# Nanobody substitutions at the surface of a PD(D/E)XK endonuclease domain

The target was a PD(D/E)XK endonuclease domain-containing protein from Halobacteriaceae.

Target sequence: MPSRKANRYGTLAERKACNRYRLRREGVHTSWRDAVADDGTPVEIKATDASRDYPRFKVFEEYHDRLAAAGGKYVFVLYRRRGRGLTVLRMQMLPATQIPVSTWYTNGGHRDSREAKIRPRDVF

Starting nanobody, numbered sequentially rather than by an antibody scheme: QLQLVESGGGLVQAGGSLRLSCTASGSANQMGWFRQGPGKEREFVAVINVKKGTTYYVDSVKGRFTISRDNAKNTLYLQMNSLKSEDTAVYYCAAIVYGRPGKTYWGKGTRVTVSS

The two are predicted to dock like this:
């Protein structure tokens, strides 16, 4: 979410993650994390739709480095649409230092931030 | 095994300056400084991405503290200016290594005491 606008299903997936892991959503002025656990641990929530041809979780290097330095974690949510709602297929929390990223790359722009895409099979 | 040795702590009056150093025995993805004040939990202070040189700081030290690194000596620095009593803490060097497992390595710490 911090690196893109949330859509309807992304917002629903985020709420499911917050309920499961007892996370409180951050205020609108915090750009590098989505939520905070009860113990203060910052958490970033990433969701993808299983019905896409190539479902992937996208992470951005700048936010990843900040999250890892803060002792933060990711929640990864794989979901499928169900009418106006969704069904969570898989959900897992991982320390930021342990997510399966091997290569960061630029997507052709002059941006300062690189990105990586993570396959659901490498998380779950 | 990555080893970290801090130095440069001491007693300093409010408004003064100190420079902390940390020598590392190996490489990491990020290196940084954390601190633990009396009766408090360890908190993040500053970090540098080793490859990119990108830095960031906790808000309370921005403009006063500067993190930097000497690649040739594998040494991390924290220049602390305009010190305040609330900066009193044990300062820890950290090396953050990504992987499976990912791990953060810690030094033993160096004490900084800021007196009025």
């Amino acid at each position: 979410m911090p690196s893109r606008k949330a859509n309807r299903y992304g917002t629903l997936a985020e709420r499911k993650a917050c309920n499961r892991y007892r996370l409180r959503r951050e205020g609108v002025h915090t750009s590098w994390r989505d939520a905070v656990a009860d113990d203060g641990t910052p958490v970033e929530i990433k969701a993808t739709d299983a019905s896409r041809d190539y479902p992937r979780f996208k992470v951005f290097e700048e936010y990843h480095d900040r999250l890892a330095a803060a002792g933060g974690k990711y929640v990864f949510v794989l979901y499928r649409r169900r009418g106006r709602g969704l069904t969570v297929l898989r959900m897992q929390m991982l320390p930021a230092t342990q997510i399966p990223v091997s290569t960061w790359y630029t997507n052709g722009g002059h941006r300062d931030s690189r990105e990586a895409k993570i396959r659901p099979r490498d998380v779950f | 095994q990555l080893q970290l040795v801090e130095s440069g702590g001491g007693l300093v009056q409010a408004g003064g300056s100190l420079r902390l150093s940390c020598t590392a025995s190996g490489s990491a993805n990020q290196m940084g400084w954390f601190r633990q004040g009396p009766g408090k939990e360890r908190e993040f202070v500053a970090v540098i991405n080793v490859k990119k040189g990108t830095t960031y700081y906790v808000d309370s030290v921005k403009g006063r503290f500067t993190i930097s690194r000497d690649n040739a000596k594998n040494t991390l620095y924290l220049q602390m200016n305009s010190l305040k009593s609330e900066d009193t803490a044990v300062y820890y060097c950290a090396a953050i290594v990504y992987g499976r497992p990912g791990k953060t390595y810690w030094g033993k710490g160096t004490r900084v005491t800021v007196s009025s």

All structures were computed models, and every effect on binding was predicted from them rather than measured.

## CDR3 and the end of CDR1

The first trial, R100V, ranked far worse than the starting design. Arg100, in the binder's CDR3, had made a hydrogen bond to the backbone of target Gln98, and with valine there the nanobody could not be placed reliably. Valine has no side-chain donor and branches close to the main chain, so either the missing bond or an altered loop could have been responsible. The starting design remained the incumbent.

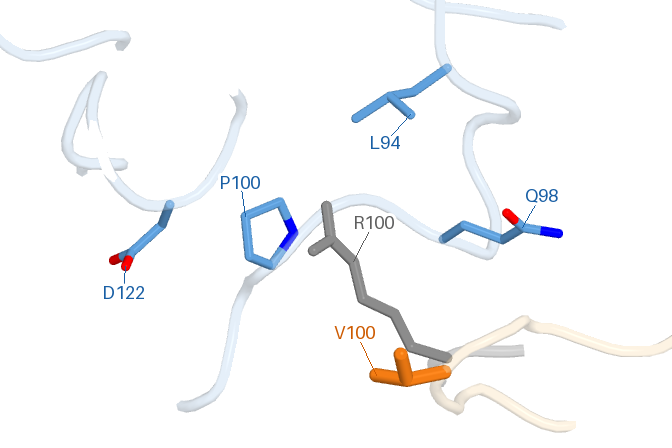
R100V laid onto the earlier pose, with the old side chain in gray, the new one in orange and target Leu94, Gln98, Pro100 and Asp122 in blue. In every panel, a dashed line is a polar contact in that particular model; the text goes by what most predictions agree on, which may be fewer bonds.

I96L, near the beginning of CDR3, was predicted to be severely damaging. The binder's Ile96 had rested against Ala69 on a target helix, whereas the leucine variant had no dependable docking arrangement. The two side chains are nonpolar isomers, which suggested that the position of the branch mattered and that hydrophobic bulk alone was insufficient.

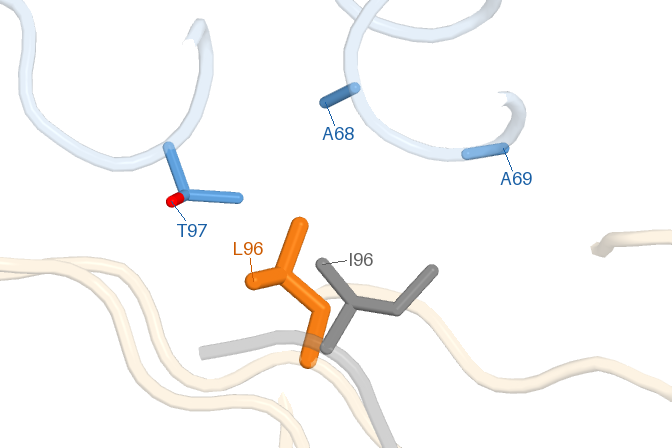
I96L superimposed on the earlier pose, beside target Ala68, Ala69 and Thr97.

At the end of CDR1, Q30V came out far behind the incumbent in the prediction. Binder Gln30 had lain against target Asp65 and hydrogen-bonded to its backbone. Valine offers neither that reach nor an amide, a plausible reason why the variant yielded no convincing complex.

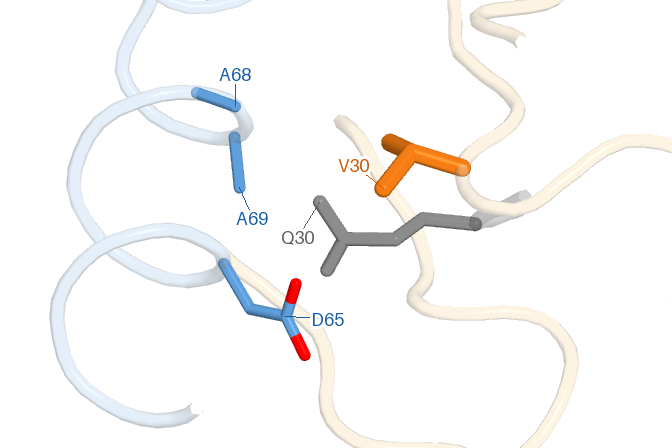
Q30V with target Asp65, Ala68 and Ala69.

## The CDR2 turn and the stem of CDR3

K52R, in the CDR2 turn, ranked better and became the incumbent. Binder Lys52 had formed a salt bridge with target Glu61. In this model the arginine instead lay against target Arg114, bringing like charges together, while Gly102 in the binder's CDR3 gained backbone hydrogen bonds to target Thr97 and Gln98.

Exchanging a salt bridge for a positive neighbor did not obviously explain an improvement. Flat guanidinium groups can stack despite their charge, but the benefit could equally have come from the new CDR3 bonds.

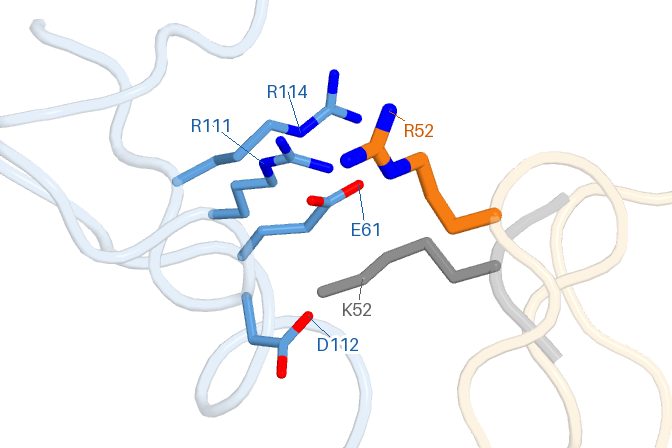
K52R among target Glu61, Arg111, Asp112 and Arg114.

Made on that new incumbent, V97S was predicted to impair binding greatly. Binder Val97 had only grazed target Thr97, and serine did the same, so the contacts did not account for the result. Valine favors an extended backbone and may have braced CDR3 between Ile96 and Tyr98, both of which touched the target.

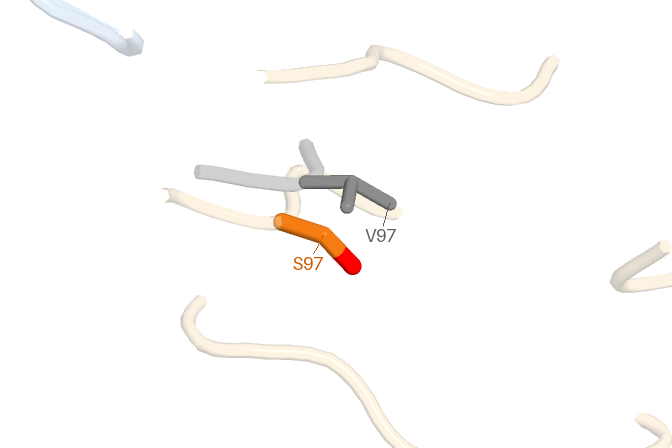
V97S, with no target residue near enough to be drawn.

## The face over target Asp65, Arg66 and Ala69

The CDR2 substitution N49Y ranked far below the incumbent. Binder Asn49 had hydrogen-bonded to target Asp65, and the tyrosine variant's position on the target was uncertain. Tyrosine can donate a hydrogen bond too, but its hydroxyl sits at the far end of a rigid ring, probably too far out for a partner that suited asparagine.

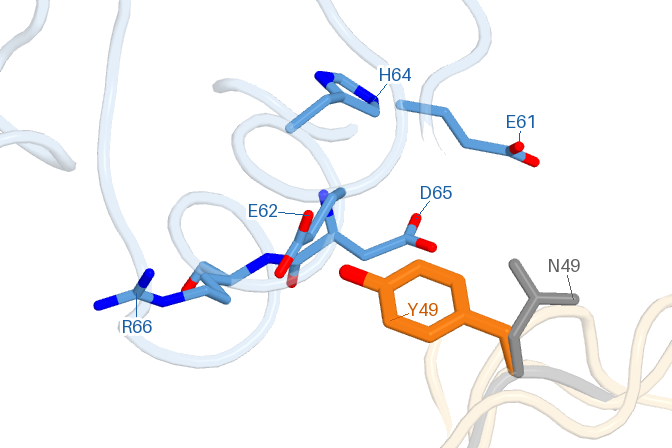
N49Y overlaid on the earlier pose, with target Glu61, Glu62, His64, Asp65 and Arg66.

Q30Y was predicted to be very harmful. Where the binder's glutamine had fitted against target Asp65 and bonded to its backbone, tyrosine gave no trustworthy model of the interface. A bulky ring was presumably unable to follow the path of the slim, flexible side chain.

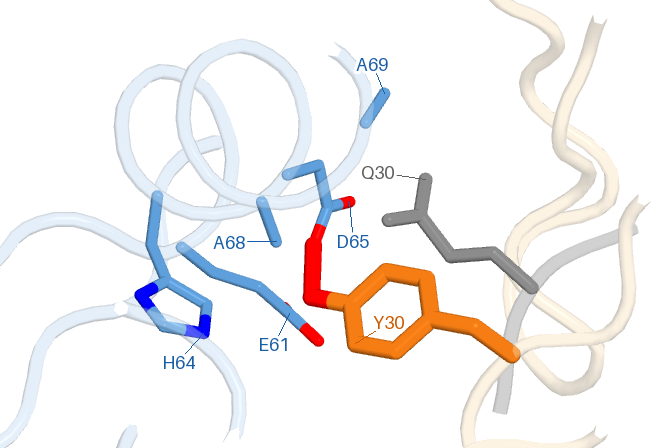
Q30Y near target Glu61, His64, Asp65, Ala68 and Ala69.

With Q30A, the design fell far behind in the prediction. Alanine kept no consistent contact with the target, giving up both the packing and the hydrogen bond at Asp65. Elsewhere, the binder's framework residue Phe34 came against target Ala70, and its Gly102 lost the backbone bonds to target Thr97 and Gln98. These distant changes suggested that Gln30 helped set how the whole nanobody sat.

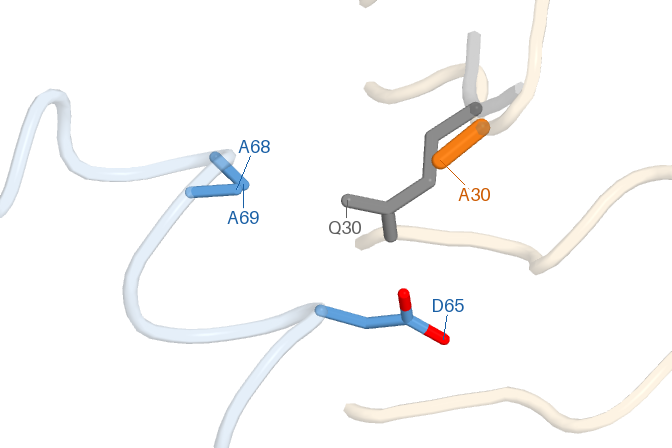
Q30A opposite target Asp65, Ala68 and Ala69.

Y56A, on the strand leaving CDR2, was predicted to do substantial damage. In the incumbent, binder Tyr56 lay across target Glu62 and Arg66; once it was cut back to a methyl group, no reliable binding mode emerged. An aromatic ring makes a broad resting surface for a long side chain such as arginine, and losing that surface was the likely cost.

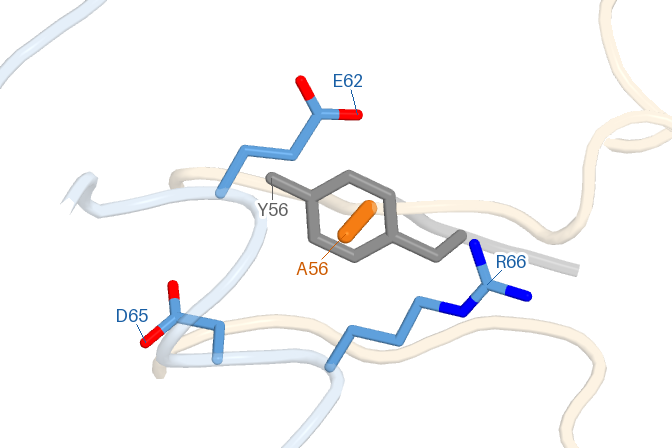
Y56A alongside target Glu62, Asp65 and Arg66.

The N49H trial ranked much worse than the incumbent. It replaced the binder amide that had bonded to target Asp65, and it left the docking unresolved. Histidine is polar and smaller than tyrosine, so the two results at this position pointed to a need for asparagine's compact geometry as well as its ability to donate.

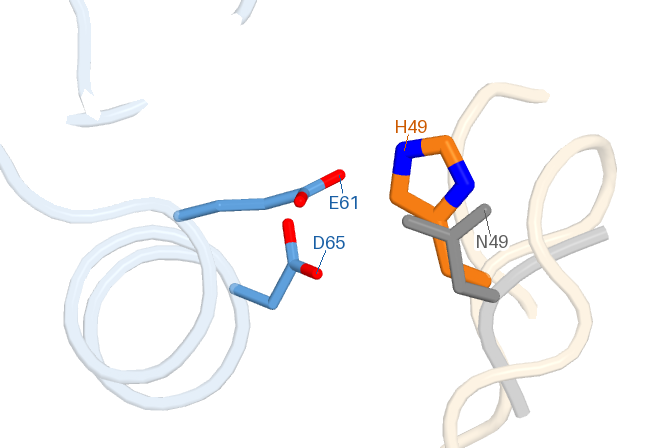
N49H with target Glu61 and Asp65.

At the foot of CDR2, V47I was predicted to impair binding severely. Binder Val47 had touched target Ala69, the same residue met by binder Ile96, and the isoleucine variant could not be seated with confidence. Isoleucine is larger by just one carbon, which implied very little spare room in this nonpolar patch.

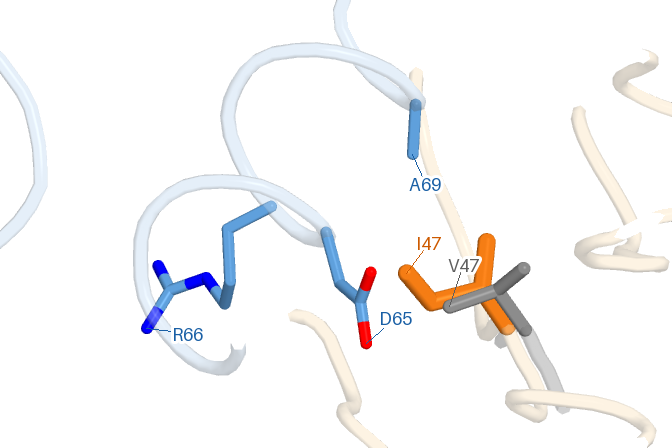
V47I facing target Asp65, Arg66 and Ala69.

Y56K came out a long way behind in the prediction. The binder's ring had covered target Glu62 and Arg66, and lysine produced no credible complex in its place. Lysine might in principle have paired with the glutamate, but it would also have brought positive charge near the arginine. Like alanine it lacked a flat face, the simplest explanation for both results.

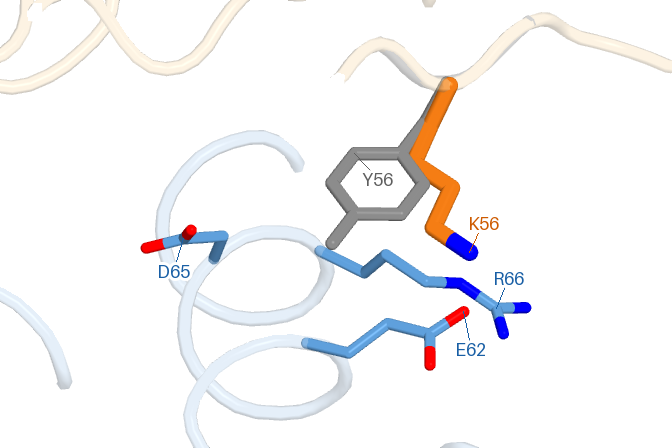
Y56K placed on the earlier pose, next to target Glu62, Asp65 and Arg66.

Back in CDR1, Q30K ranked far worse. The incumbent's contact with target Asp65 gave way to a model with no well-defined orientation. Although an acidic neighbor might seem to invite lysine, the glutamine's bond had been to that residue's backbone, and an opposite charge apparently could not replace the fit of the amide.

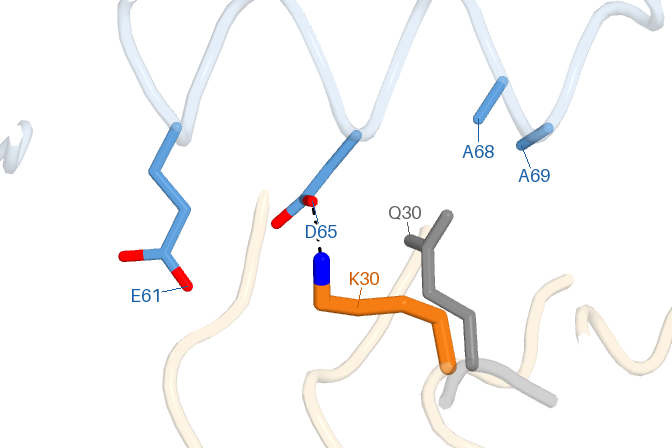
Q30K beside target Glu61, Asp65, Ala68 and Ala69.

Q30V was then tried on the incumbent carrying K52R and was again predicted to be highly damaging. Without the glutamine that had held target Asp65, the placement was once more unreliable. The change in CDR2 had evidently not relaxed the requirement in CDR1.

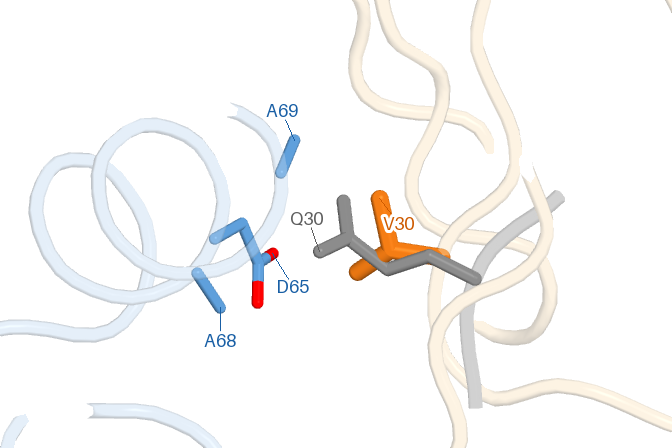
Q30V shown with target Asp65, Ala68 and Ala69.

## The edges by target Gln98 and Arg114

P101N, in CDR3, ranked far better and was carried forward with K52R as the new incumbent. Binder Pro101 had made no persistent target contact, and asparagine only brushed target Gln98, too little to explain so large a gain. Proline restricts the backbone and lacks an amide hydrogen. Replacing it may have let the loop settle more easily where binder Gly99 and Gly102 bonded to the target, though the contacts did not establish this.

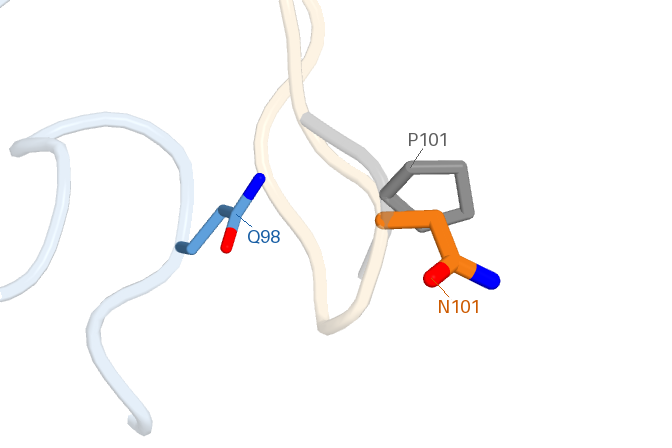
P101N next to target Gln98.

R52Q was predicted to be harmless, ranking about level with the incumbent, and was not adopted. In the model containing Asn101, binder Arg52 formed a salt bridge with target Glu61 while still lying against the like-charged Arg114. Glutamine made only glancing contact with either. The lost attraction may have been offset by relief of the repulsion, or neither may have counted for much.

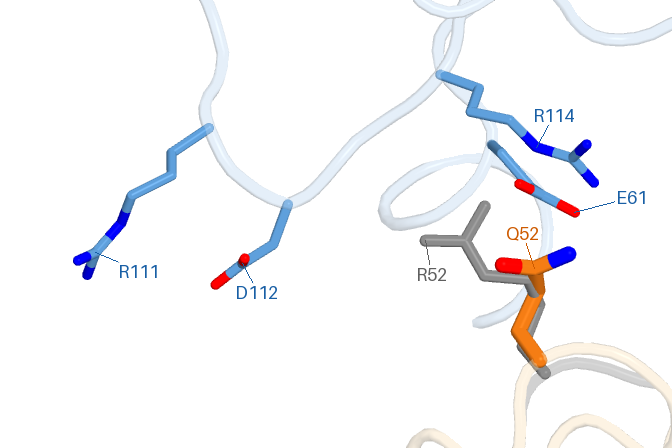
R52Q amid target Glu61, Arg111, Asp112 and Arg114.

## Along the target helix from Glu61 to Ala69

The prediction put Q30R far behind the incumbent. Arginine still lay against target Asp65 and formed salt bridges with it and with Glu61, but it lacked glutamine's backbone hydrogen bond and approached the positive target Arg114.

The nanobody also shifted, bringing its Phe34 onto target Ala69 and Ala70 and its Phe44 onto target Arg66. On the binder side, Asn49 lost its bond to Asp65, Arg52 its salt bridge to Glu61, and Tyr56 its packing against Arg66. Attractive local charge pairs thus seemed to have come at the expense of the CDR2 contacts.

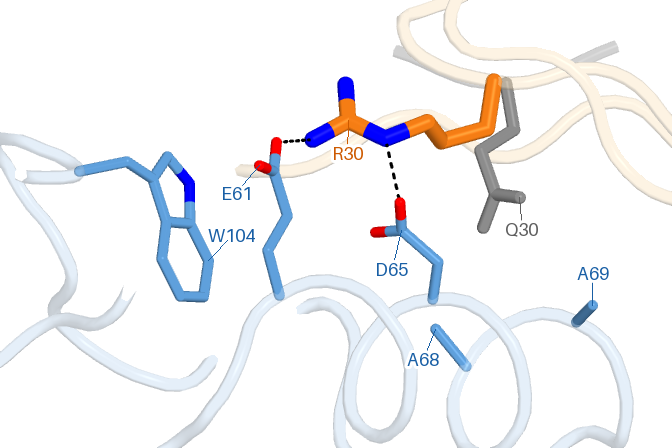
Q30R with target Glu61, Asp65, Ala68, Ala69 and Trp104.

I96V was predicted to be strongly harmful. The binder's isoleucine had contacted target Ala69, and valine touched both Ala68 and Ala69, so no lost partner explained the drop. Taken with the leucine result, it suggested that isoleucine's length and its branch near the backbone were both needed, perhaps to fill the space or to support CDR3.

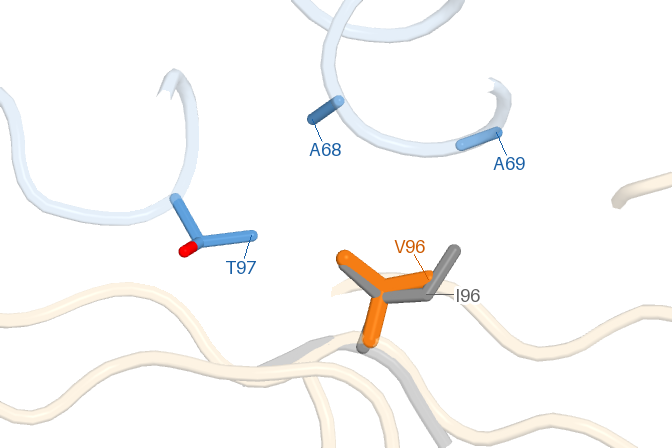
I96V by target Ala68, Ala69 and Thr97.

R52S was predicted to be tolerated, with essentially no change in rank, and the incumbent stayed. Serine made no lasting contact with the target, relinquishing both the salt bridge to Glu61 and the close approach to Arg114. As with glutamine, this indicated that the side chain at binder position 52 contributed little overall, at least once Asn101 was present.

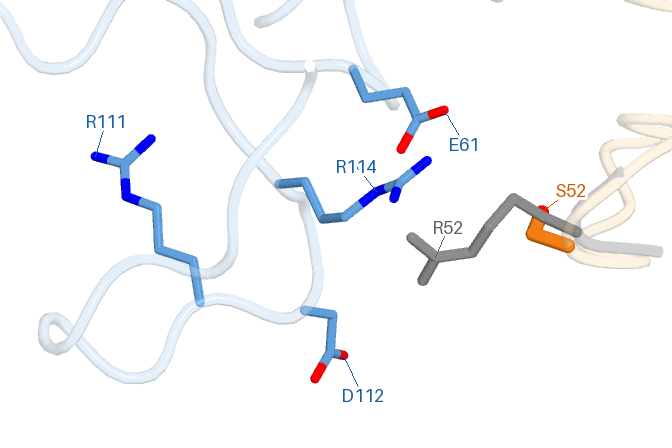
R52S near target Glu61, Arg111, Asp112 and Arg114.

## The interface as a whole

The best design was K52R+P101N, which ranked far better than the start and had a confidently predicted interface.

Its sequence: QLQLVESGGGLVQAGGSLRLSCTASGSANQMGWFRQGPGKEREFVAVINVKRGTTYYVDSVKGRFTISRDNAKNTLYLQMNSLKSEDTAVYYCAAIVYGRNGKTYWGKGTRVTVSS

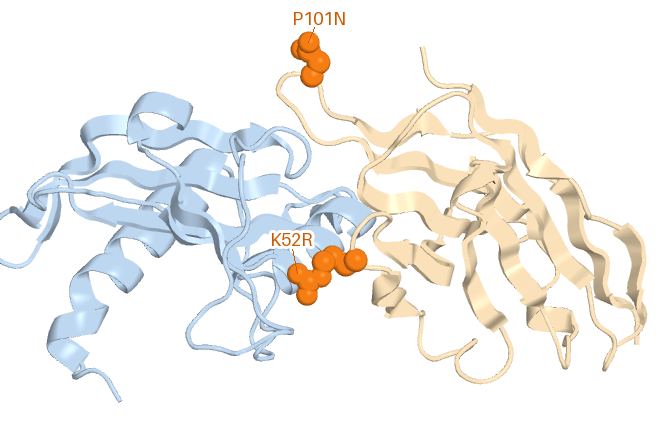
The whole K52R+P101N complex, with the target in pale blue, the binder in pale orange and the side chains that differ from the start as orange spheres.

The predictions favored a binder closely fitted to the target helix around Asp65. That aspartate was held by the neutral amides of binder Gln30 and Asn49, and by Tyr98, which also lay against target His64, Ala68 and Thr97 but was never varied. Target Ala69 was best met by the exact nonpolar shapes of binder Val47 and Ile96, and target Arg66 by the aromatic ring of binder Tyr56.

At the target loop containing Thr97 and Gln98, the models favored backbone hydrogen bonds from binder Gly99 and Gly102, in a CDR3 with valine at 97 and asparagine rather than proline at 101. Arginine was much preferred to valine at binder position 100 in the starting design, although its initial hydrogen bond was absent from the final interface. Position 52 was more permissive: arginine ranked above lysine, and glutamine or serine later did about as well as arginine.

The changes to avoid, according to these predictions, were replacing the binder's amides at 30 and 49 with rings, shortening or adding positive charge at 30, removing the ring at 56, and reshaping the branched side chains at 47, 96 and 97, even by substitutions that looked conservative.